A binder for this site has to cover a spread of nonpolar side chains, on several helices and a short strand, while accommodating the aspartates, glutamates and arginines among them. The target was part of ClpX from Pseudomonadota, the ATP-binding subunit of the Clp protease. All structures and binding changes here came from a structure prediction model's assessment of each interface, and none was measured.

Target sequence: MDLEFRDEALDAIAKKAMARKTGARGLRSIVEAALLDTMYDLPSMEDVEKVVIDESVIDGQSKPLLIYGKPEAQQASGE

Starting minibinder, 83 residues: SPPSLGARLWNLFIKATNLEMYLVKEDGKLVRVPVSEWDKYIDRPNEMVSITKDPRSGATLFLYRDKDTGNYFIMSLRKRPHQ

A model of the two together, with the target as the first chain:
Amino acid sequence: MDLEFRDEALDAIAKKAMARKTGARGLRSIVEAALLDTMYDLPSMEDVEKVVIDESVIDGQSKPLLIYGKPEAQQASGE
Amino acid sequence: SPPSLGARLWNLFIKATNLEMYLVKEDGKLVRVPVSEWDKYIDRPNEMVSITKDPRSGATLFLYRDKDTGNYFIMSLRKRPHQ
Repeated sequence: MDLEFRDEALDAIAKKAMARKTGARGLRSIVEAALLDTMYDLPSMEDVEKVVIDESVIDGQSKPLLIYGKPEAQQASGE
Repeated sequence: SPPSLGARLWNLFIKATNLEMYLVKEDGKLVRVPVSEWDKYIDRPNEMVSITKDPRSGATLFLYRDKDTGNYFIMSLRKRPHQ
């Protein structure tokens, strides 16, 4: 499983840190909270190859984009 | 509650984003801090001084000051290189 942050997500993290005007622990707290909310609904991630975090995920408005590996048993022959 | 879950998430972020920490020495020289030593700085009382963008690297630079010692450290956040 690969984790990707889009540039807009990194900017959103920085904006939250600036708005809180807290120390470096505040930056870590922003990151942990965003990822915890994102990840706790995905206890099994074996079929997920990539997780993409965008701005809306950092803001708590969306779930991350999940990119799955090749479907193994779901592809039936046409006949 | 396991701080290991939060620590695991933090470590995933660090690996995904090339987050780095530097100490600012008295002569202005920057000294890189290995990730294993970051808690020595993050967990002490500190305050954000500024957030700026490095025009050469595109990194976002968070400047912090330790409230007890007055020493400065930087966290540098940049996107991963294109794959």

The binder met ClpX with two helices and strands 3 to 5. Each candidate was made from the current lead, initially this starting design, and compared with it. Target residues are labelled "target" or "ClpX"; all others are the binder's.

The first candidate was F13->K + D43->Q + M75->Q + L77->F. F13, on helix 1, had nestled among target F5, I13 and V31, and D43 had paired with target R25. On strand 5, M75 had grazed target A24 and L27, and L77 had rested on target L10. By the model, the result was far less likely to bind, and no reliable pose emerged. Burying a lysine's charge was a plausible cause, though it was not tested alone.

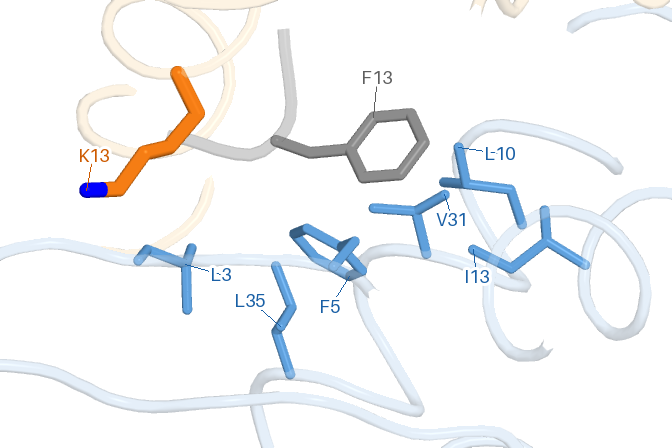
F13->K laid onto the earlier pose near target F5, I13 and V31, with the old side chain gray, the new one orange and target residues blue. Each close-up shows one of several predicted models, with close polar atoms joined by dashes; the text goes by what most predictions agree on, which may be fewer bonds.

Next came L9->E + M48->V + F73->G + R78->E. L9, on helix 1, had covered target L35, L36 and M39, while M48 met target A17, F73 met target A24 and R78 brushed target L10. The set was predicted to be deleterious. E9 lost target M39 and G73 made no lasting contact, so reduced nonpolar coverage probably outweighed small gains by W10 and M75.

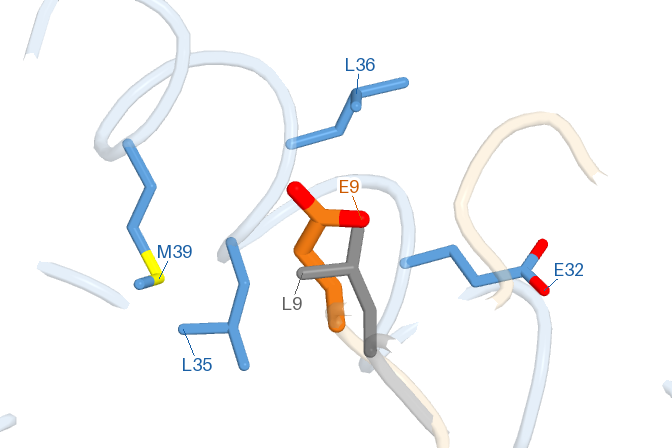
L9->E beside target E32, L35, L36 and M39.

Y64->F removed the hydroxyl from a strand 4 ring lying against target G23 and A24. The prediction was neutral. Phenylalanine kept both contacts, suggesting that the hydroxyl added little.

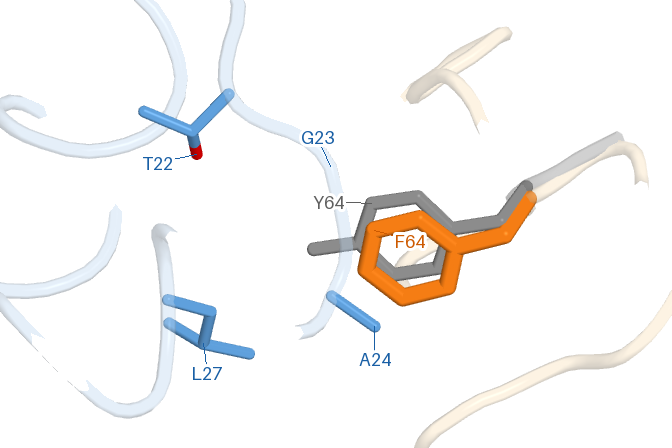
Y64->F near target T22, G23, A24 and L27.

I51->V shortened a strand 3 side chain that leaned on target M18. The modelled likelihood of binding hardly moved. Valine still reached that methionine, so the extra carbon seemed dispensable.

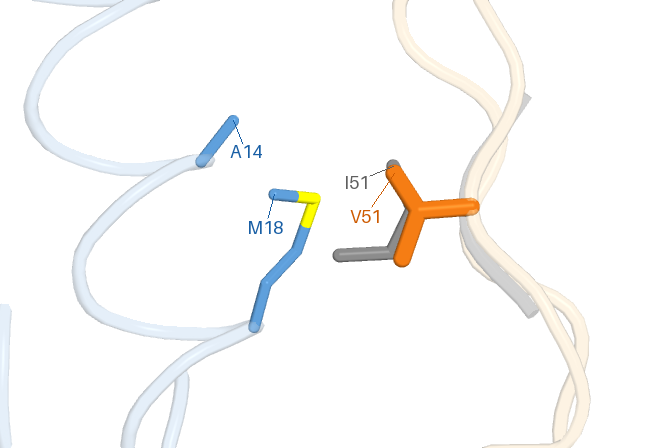
I51->V with target A14 and M18.

L5->M + W10->Q + M48->Y + Y64->T altered both helix 1 and the sheet. L5 had skimmed target L36, W10 had lain against target R28 and V31, and M48 and Y64 had covered target A17, G23 and A24. The model rated this strongly deleterious and could not place the binder with confidence. Trading two aromatic rings for polar groups may have removed too much packing, or the new tyrosine may have crowded its neighbours.

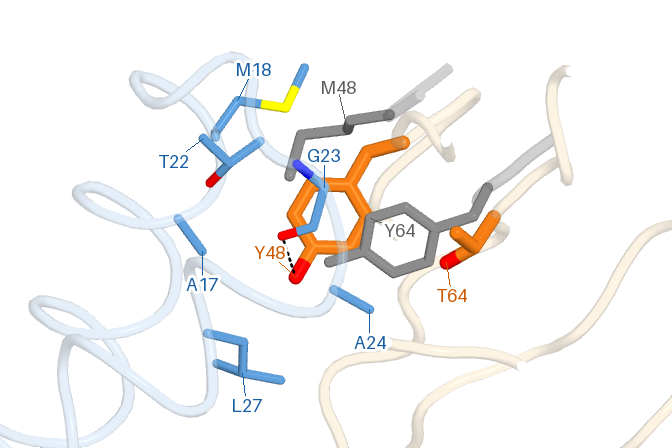
M48->Y and Y64->T around target A17, M18, G23 and A24.

M48->L on its own put a branched side chain where methionine had reached from strand 3 to target A17. It was predicted to be neutral. Leucine only brushed target A17, M18, T22 and G23, hinting that close packing here was optional.

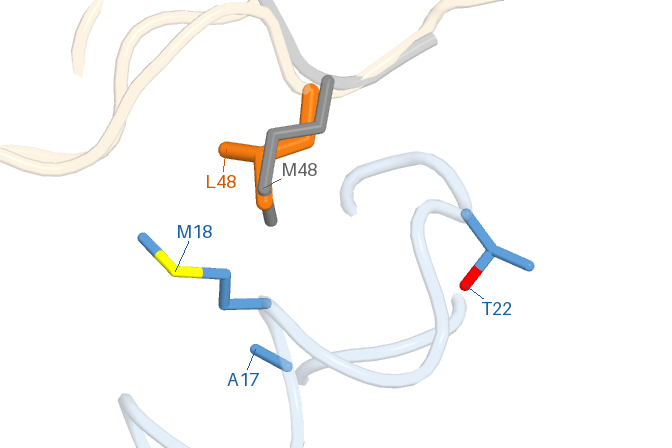
M48->L next to target A17, M18 and T22.

F13->H + F62->D + F73->N + R80->K replaced three phenylalanines and a loop arginine with no stable partner. F13 had occupied its nonpolar pocket, F62 had spanned target A14 and L27, and F73 had touched target A24. Binding became much less likely in the model, with no trustworthy pose. Polar groups, especially aspartate, presumably made poor partners for these hydrocarbon surfaces.

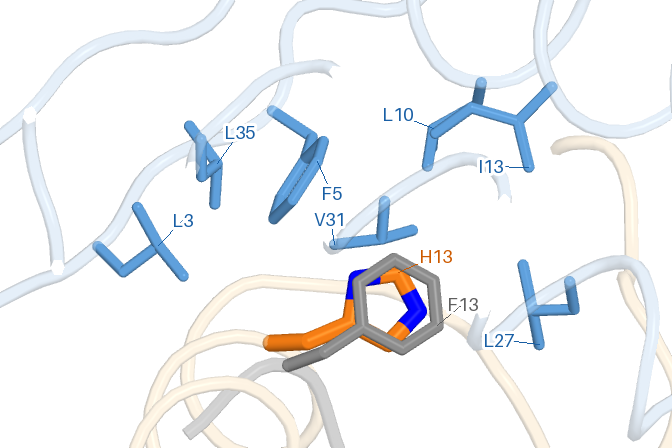
F13->H among target F5, L10, I13 and V31.

In F13->I + D43->E + N46->H + Y64->K, the edits involved the same pocket, the salt bridge to target R25, the hydrogen bond from N46 to the backbone of target A24, and the ring over target G23 and A24. The predicted effect was severely deleterious. Without a dependable pose the cause stayed open, although poorer pocket filling, a lost hydrogen bond and a partly buried lysine were all plausible.

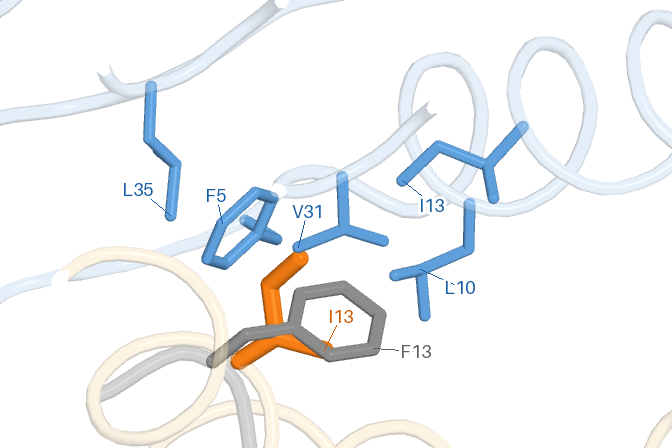
F13->I laid onto the earlier pose, with target F5, I13 and V31.

K29->S + M48->E + R56->K + R78->E changed two residues with no persistent contacts, along with M48 on target A17 and R78 at the fringe of target L10. By the model, this was about as likely to bind as the current lead. E48 lightly touched several residues, including target K21, and probably remained exposed enough to keep its charge hydrated.

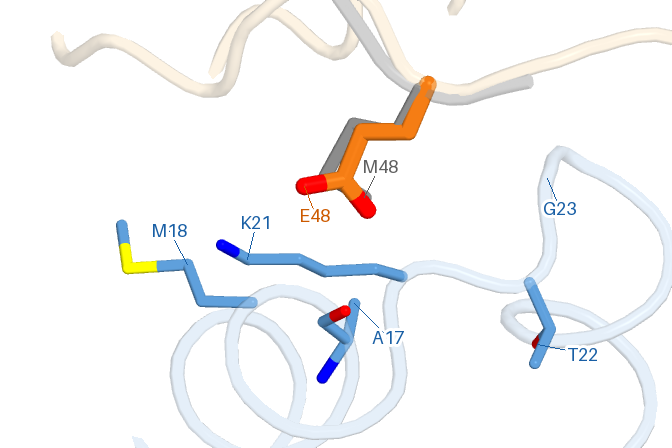
M48->E near target A17, M18 and K21.

L9->V + W10->D + F13->W + T17->Y reworked the helix 1 face that had covered target F5, I13, R28, V31 and the patch around target L35, plus a loop contact with target F5. The prediction came out neutral, but the binder shifted. D10 and Y17 had no stable partners, while V9 kept target L35 and M39, and W13 lay on target L3, V31, E32 and L35. W38 picked up target R28 and N18 picked up target F5, which may have compensated for the losses.

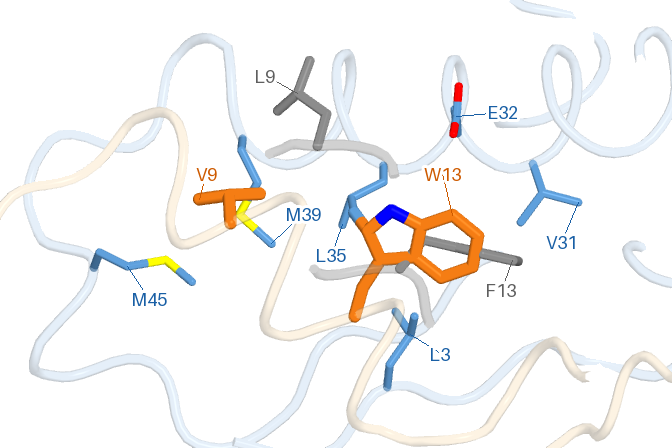
F13->W and L9->V near target L3, V31, L35 and M39, with the old binder laid onto the new pose.

G6->E + I51->H + K53->N + Q83->H followed. G6 had sat just within reach of target R28 and E32, I51 had met target M18, K53 had paired with target D11, and Q83 had been free. The model saw no appreciable change. The salt bridge vanished, H51 kept target M18, and E6 settled against target E32. That ion pair was apparently expendable here, as exposed ones often are.

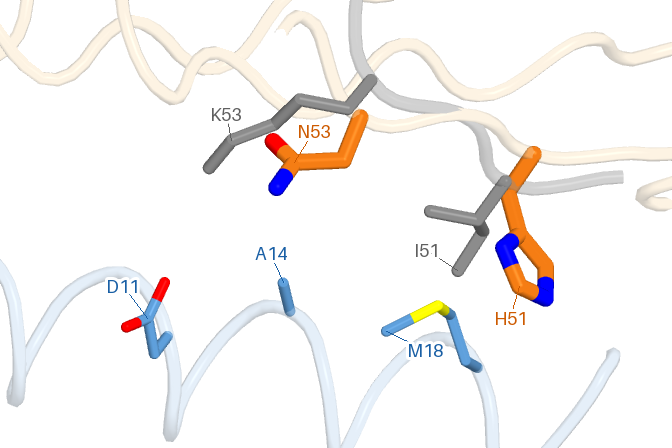
I51->H and K53->N facing target D11, A14 and M18.

W10->F shrank the ring lying on target R28 and V31. This too was predicted to be neutral. Both contacts survived, so a smaller aromatic seemed sufficient to cover the valine and the arginine.

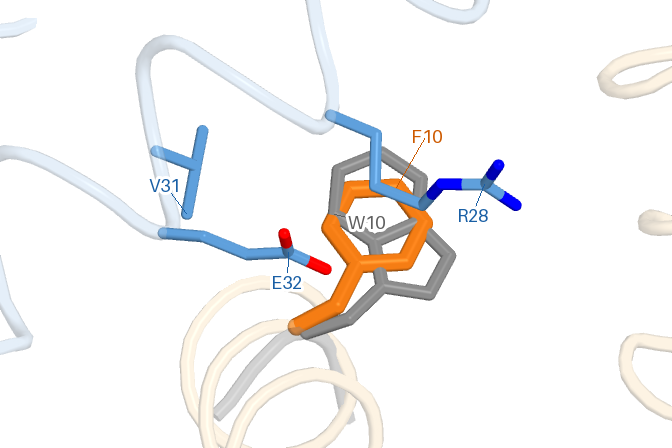
W10->F against target R28, V31 and E32.

F62->H made the strand 4 ring over target A14 and L27 more polar. Predicted binding stayed about level. Histidine only grazed those residues, and T17 and L77 lost contacts, but W10 gained target L27 and M48 gained target M18, possibly balancing the account.

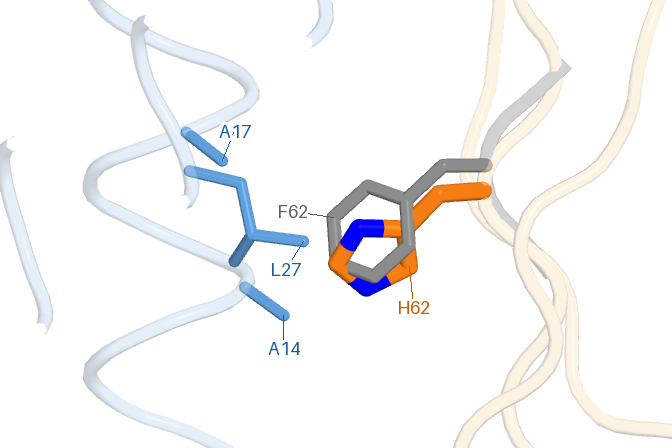
F62->H with target A14, A17 and L27.

In L12->R + M48->L + T60->I + Y64->F, two earlier edits, facing target A17 and target G23 and A24, joined two new ones. L12 on helix 1 had just reached target L3, and T60 on strand 4 had just reached target A14. The combination was predicted to be beneficial and became the current lead. R12 lay against target M1 and hydrogen-bonded to its backbone, I60 covered target L10 and A14, L48 met target A17 and M18, and F64 kept its partners. Since M48->L and Y64->F had each been neutral alone, the new edits were the likelier contributors, though neither was isolated. Isoleucine keeps threonine's branching while replacing its hydroxyl with hydrocarbon, which should suit a leucine and an alanine.

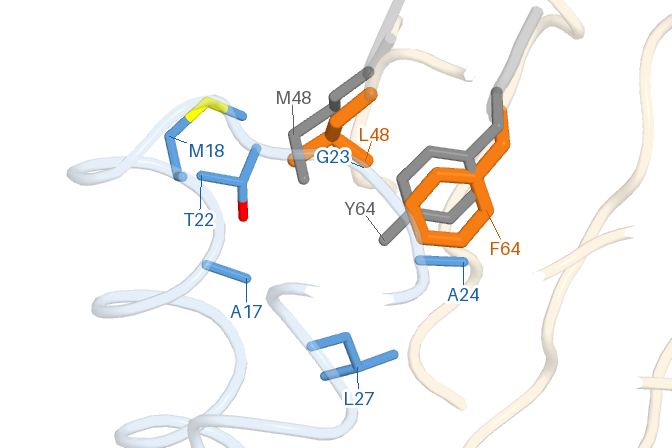
Y64->F and M48->L around target A17, M18, G23 and A24.

On that background, R78->S trimmed a strand 5 arginine that had only skimmed target L10. The model found this far more likely to bind, and it was carried forward as the current lead. Serine remained just as peripheral. Neighbouring K79 left its salt bridge with target E4 to rest on target D7, and L9 gained target E32. These contacts did not explain so large a gain, nor was losing the positive charge an obvious answer, since R78->E had appeared in neutral and deleterious sets.

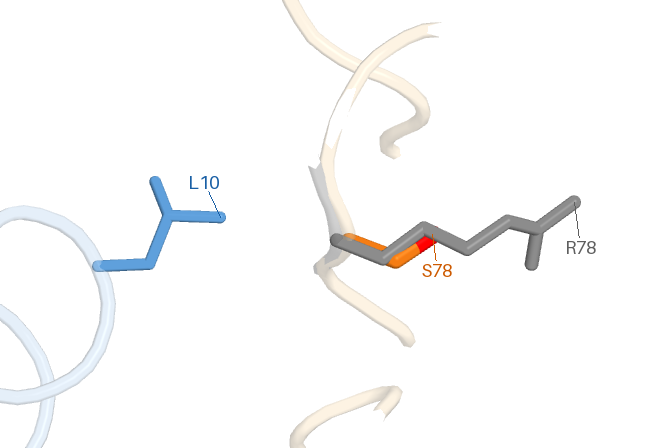
R78->S near target L10.

L77->Q put an amide where leucine had rested on target L10. It was predicted to be deleterious. Glutamine scarcely reached that residue, I60 lost target A14, K79 lost target D7, and R80 lost a salt bridge to target D2. The leucine probably helped hold this end of the sheet against ClpX.

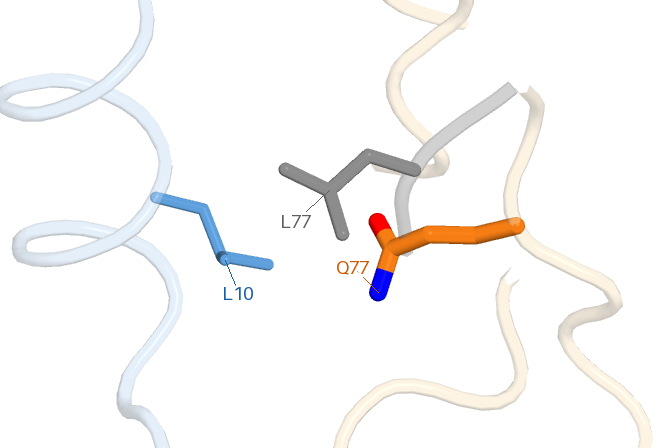
L77->Q beside target L10.

A7->Y + L48->S + M75->V + K79->W mostly changed light contacts: A7 with target R28 and E32, L48 with the region around target M18, and M75 with target L27. K79 had leaned on target D7. This candidate was much less likely to bind, by the model. W79 spread across target E4, F5, R6 and L10, but R80 lost its salt bridge and the other three edited residues stayed marginal. The tryptophan may have displaced the loop, though the contacts singled out no cause.

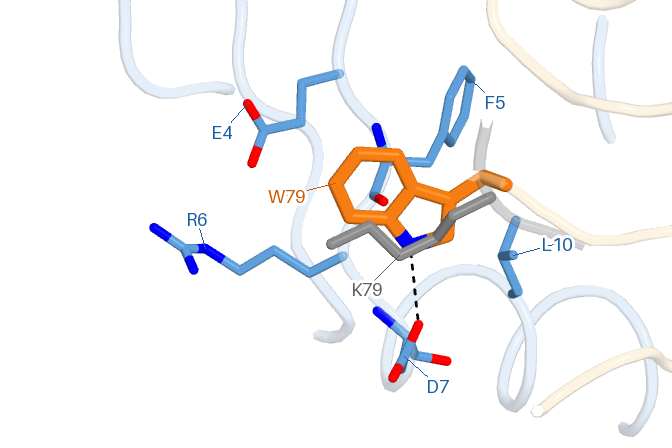
K79->W among target E4, F5, R6, D7 and L10.

G6->I + W10->E + R12->W + K53->R returned mainly to helix 1. G6 had been near target R28 and E32, W10 on target R28 and V31, R12 by now on target M39, and K53 paired with target D11. The prediction was strongly deleterious, and the pose moved. W12 covered target M1, L3, L35 and M39, and R53 bridged target D7 and D11. However, I6 and E10 found no steady partners, L9 lost target L35, and F13 lost target F5. An acid at position 10 had been tolerated in another set, so the combined disturbance of the helix seemed a better explanation than that charge alone.

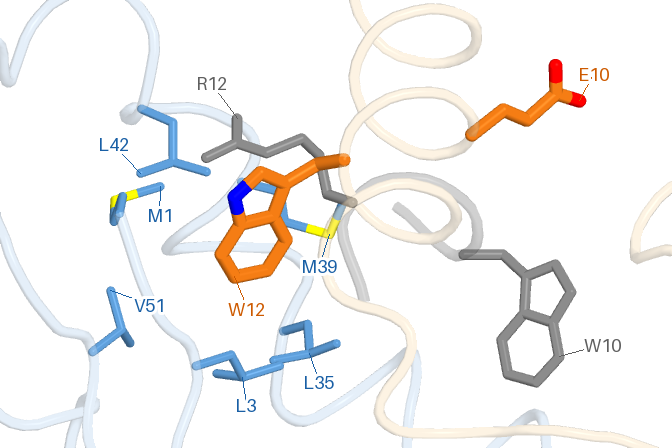
R12->W and W10->E with target M1, L3, L35 and M39, the old binder laid onto the new pose.

The best design overall carried L12->R + M48->L + T60->I + Y64->F + R78->S. Its interface was confidently predicted, and by the model it was far more likely to bind than the start.

Final sequence: SPPSLGARLWNRFIKATNLEMYLVKEDGKLVRVPVSEWDKYIDRPNELVSITKDPRSGAILFLFRDKDTGNYFIMSLSKRPHQ

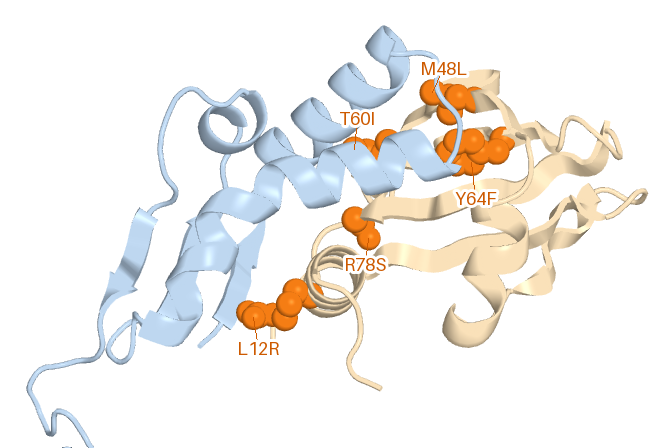
The final complex, with the target pale blue, the binder pale orange and side chains that differ from the start as orange spheres.

The predictions favored two nonpolar surfaces working together. Helix 1 offered an aliphatic residue at position 9 to target L35 and M39, an aromatic at 13 to the pocket around target V31, and, in the original pose, tryptophan or phenylalanine at 10. The sheet offered I60 and L77 to target L10, and rings at 62, 64 and 73 to target A14, G23, A24 and L27, with L77 supported by a single edit. Around these, N46 hydrogen-bonded to the target backbone, and D39, K53 and R80 paired with target R28, D11 and D2 respectively. Positions 48 and 51 were permissive, and serine was strongly preferred to arginine at 78. The model disfavored glutamine at 77, sets that put polar groups in place of several sheet or pocket residues, and sets that added bulky contacts at the rim while giving up established ones.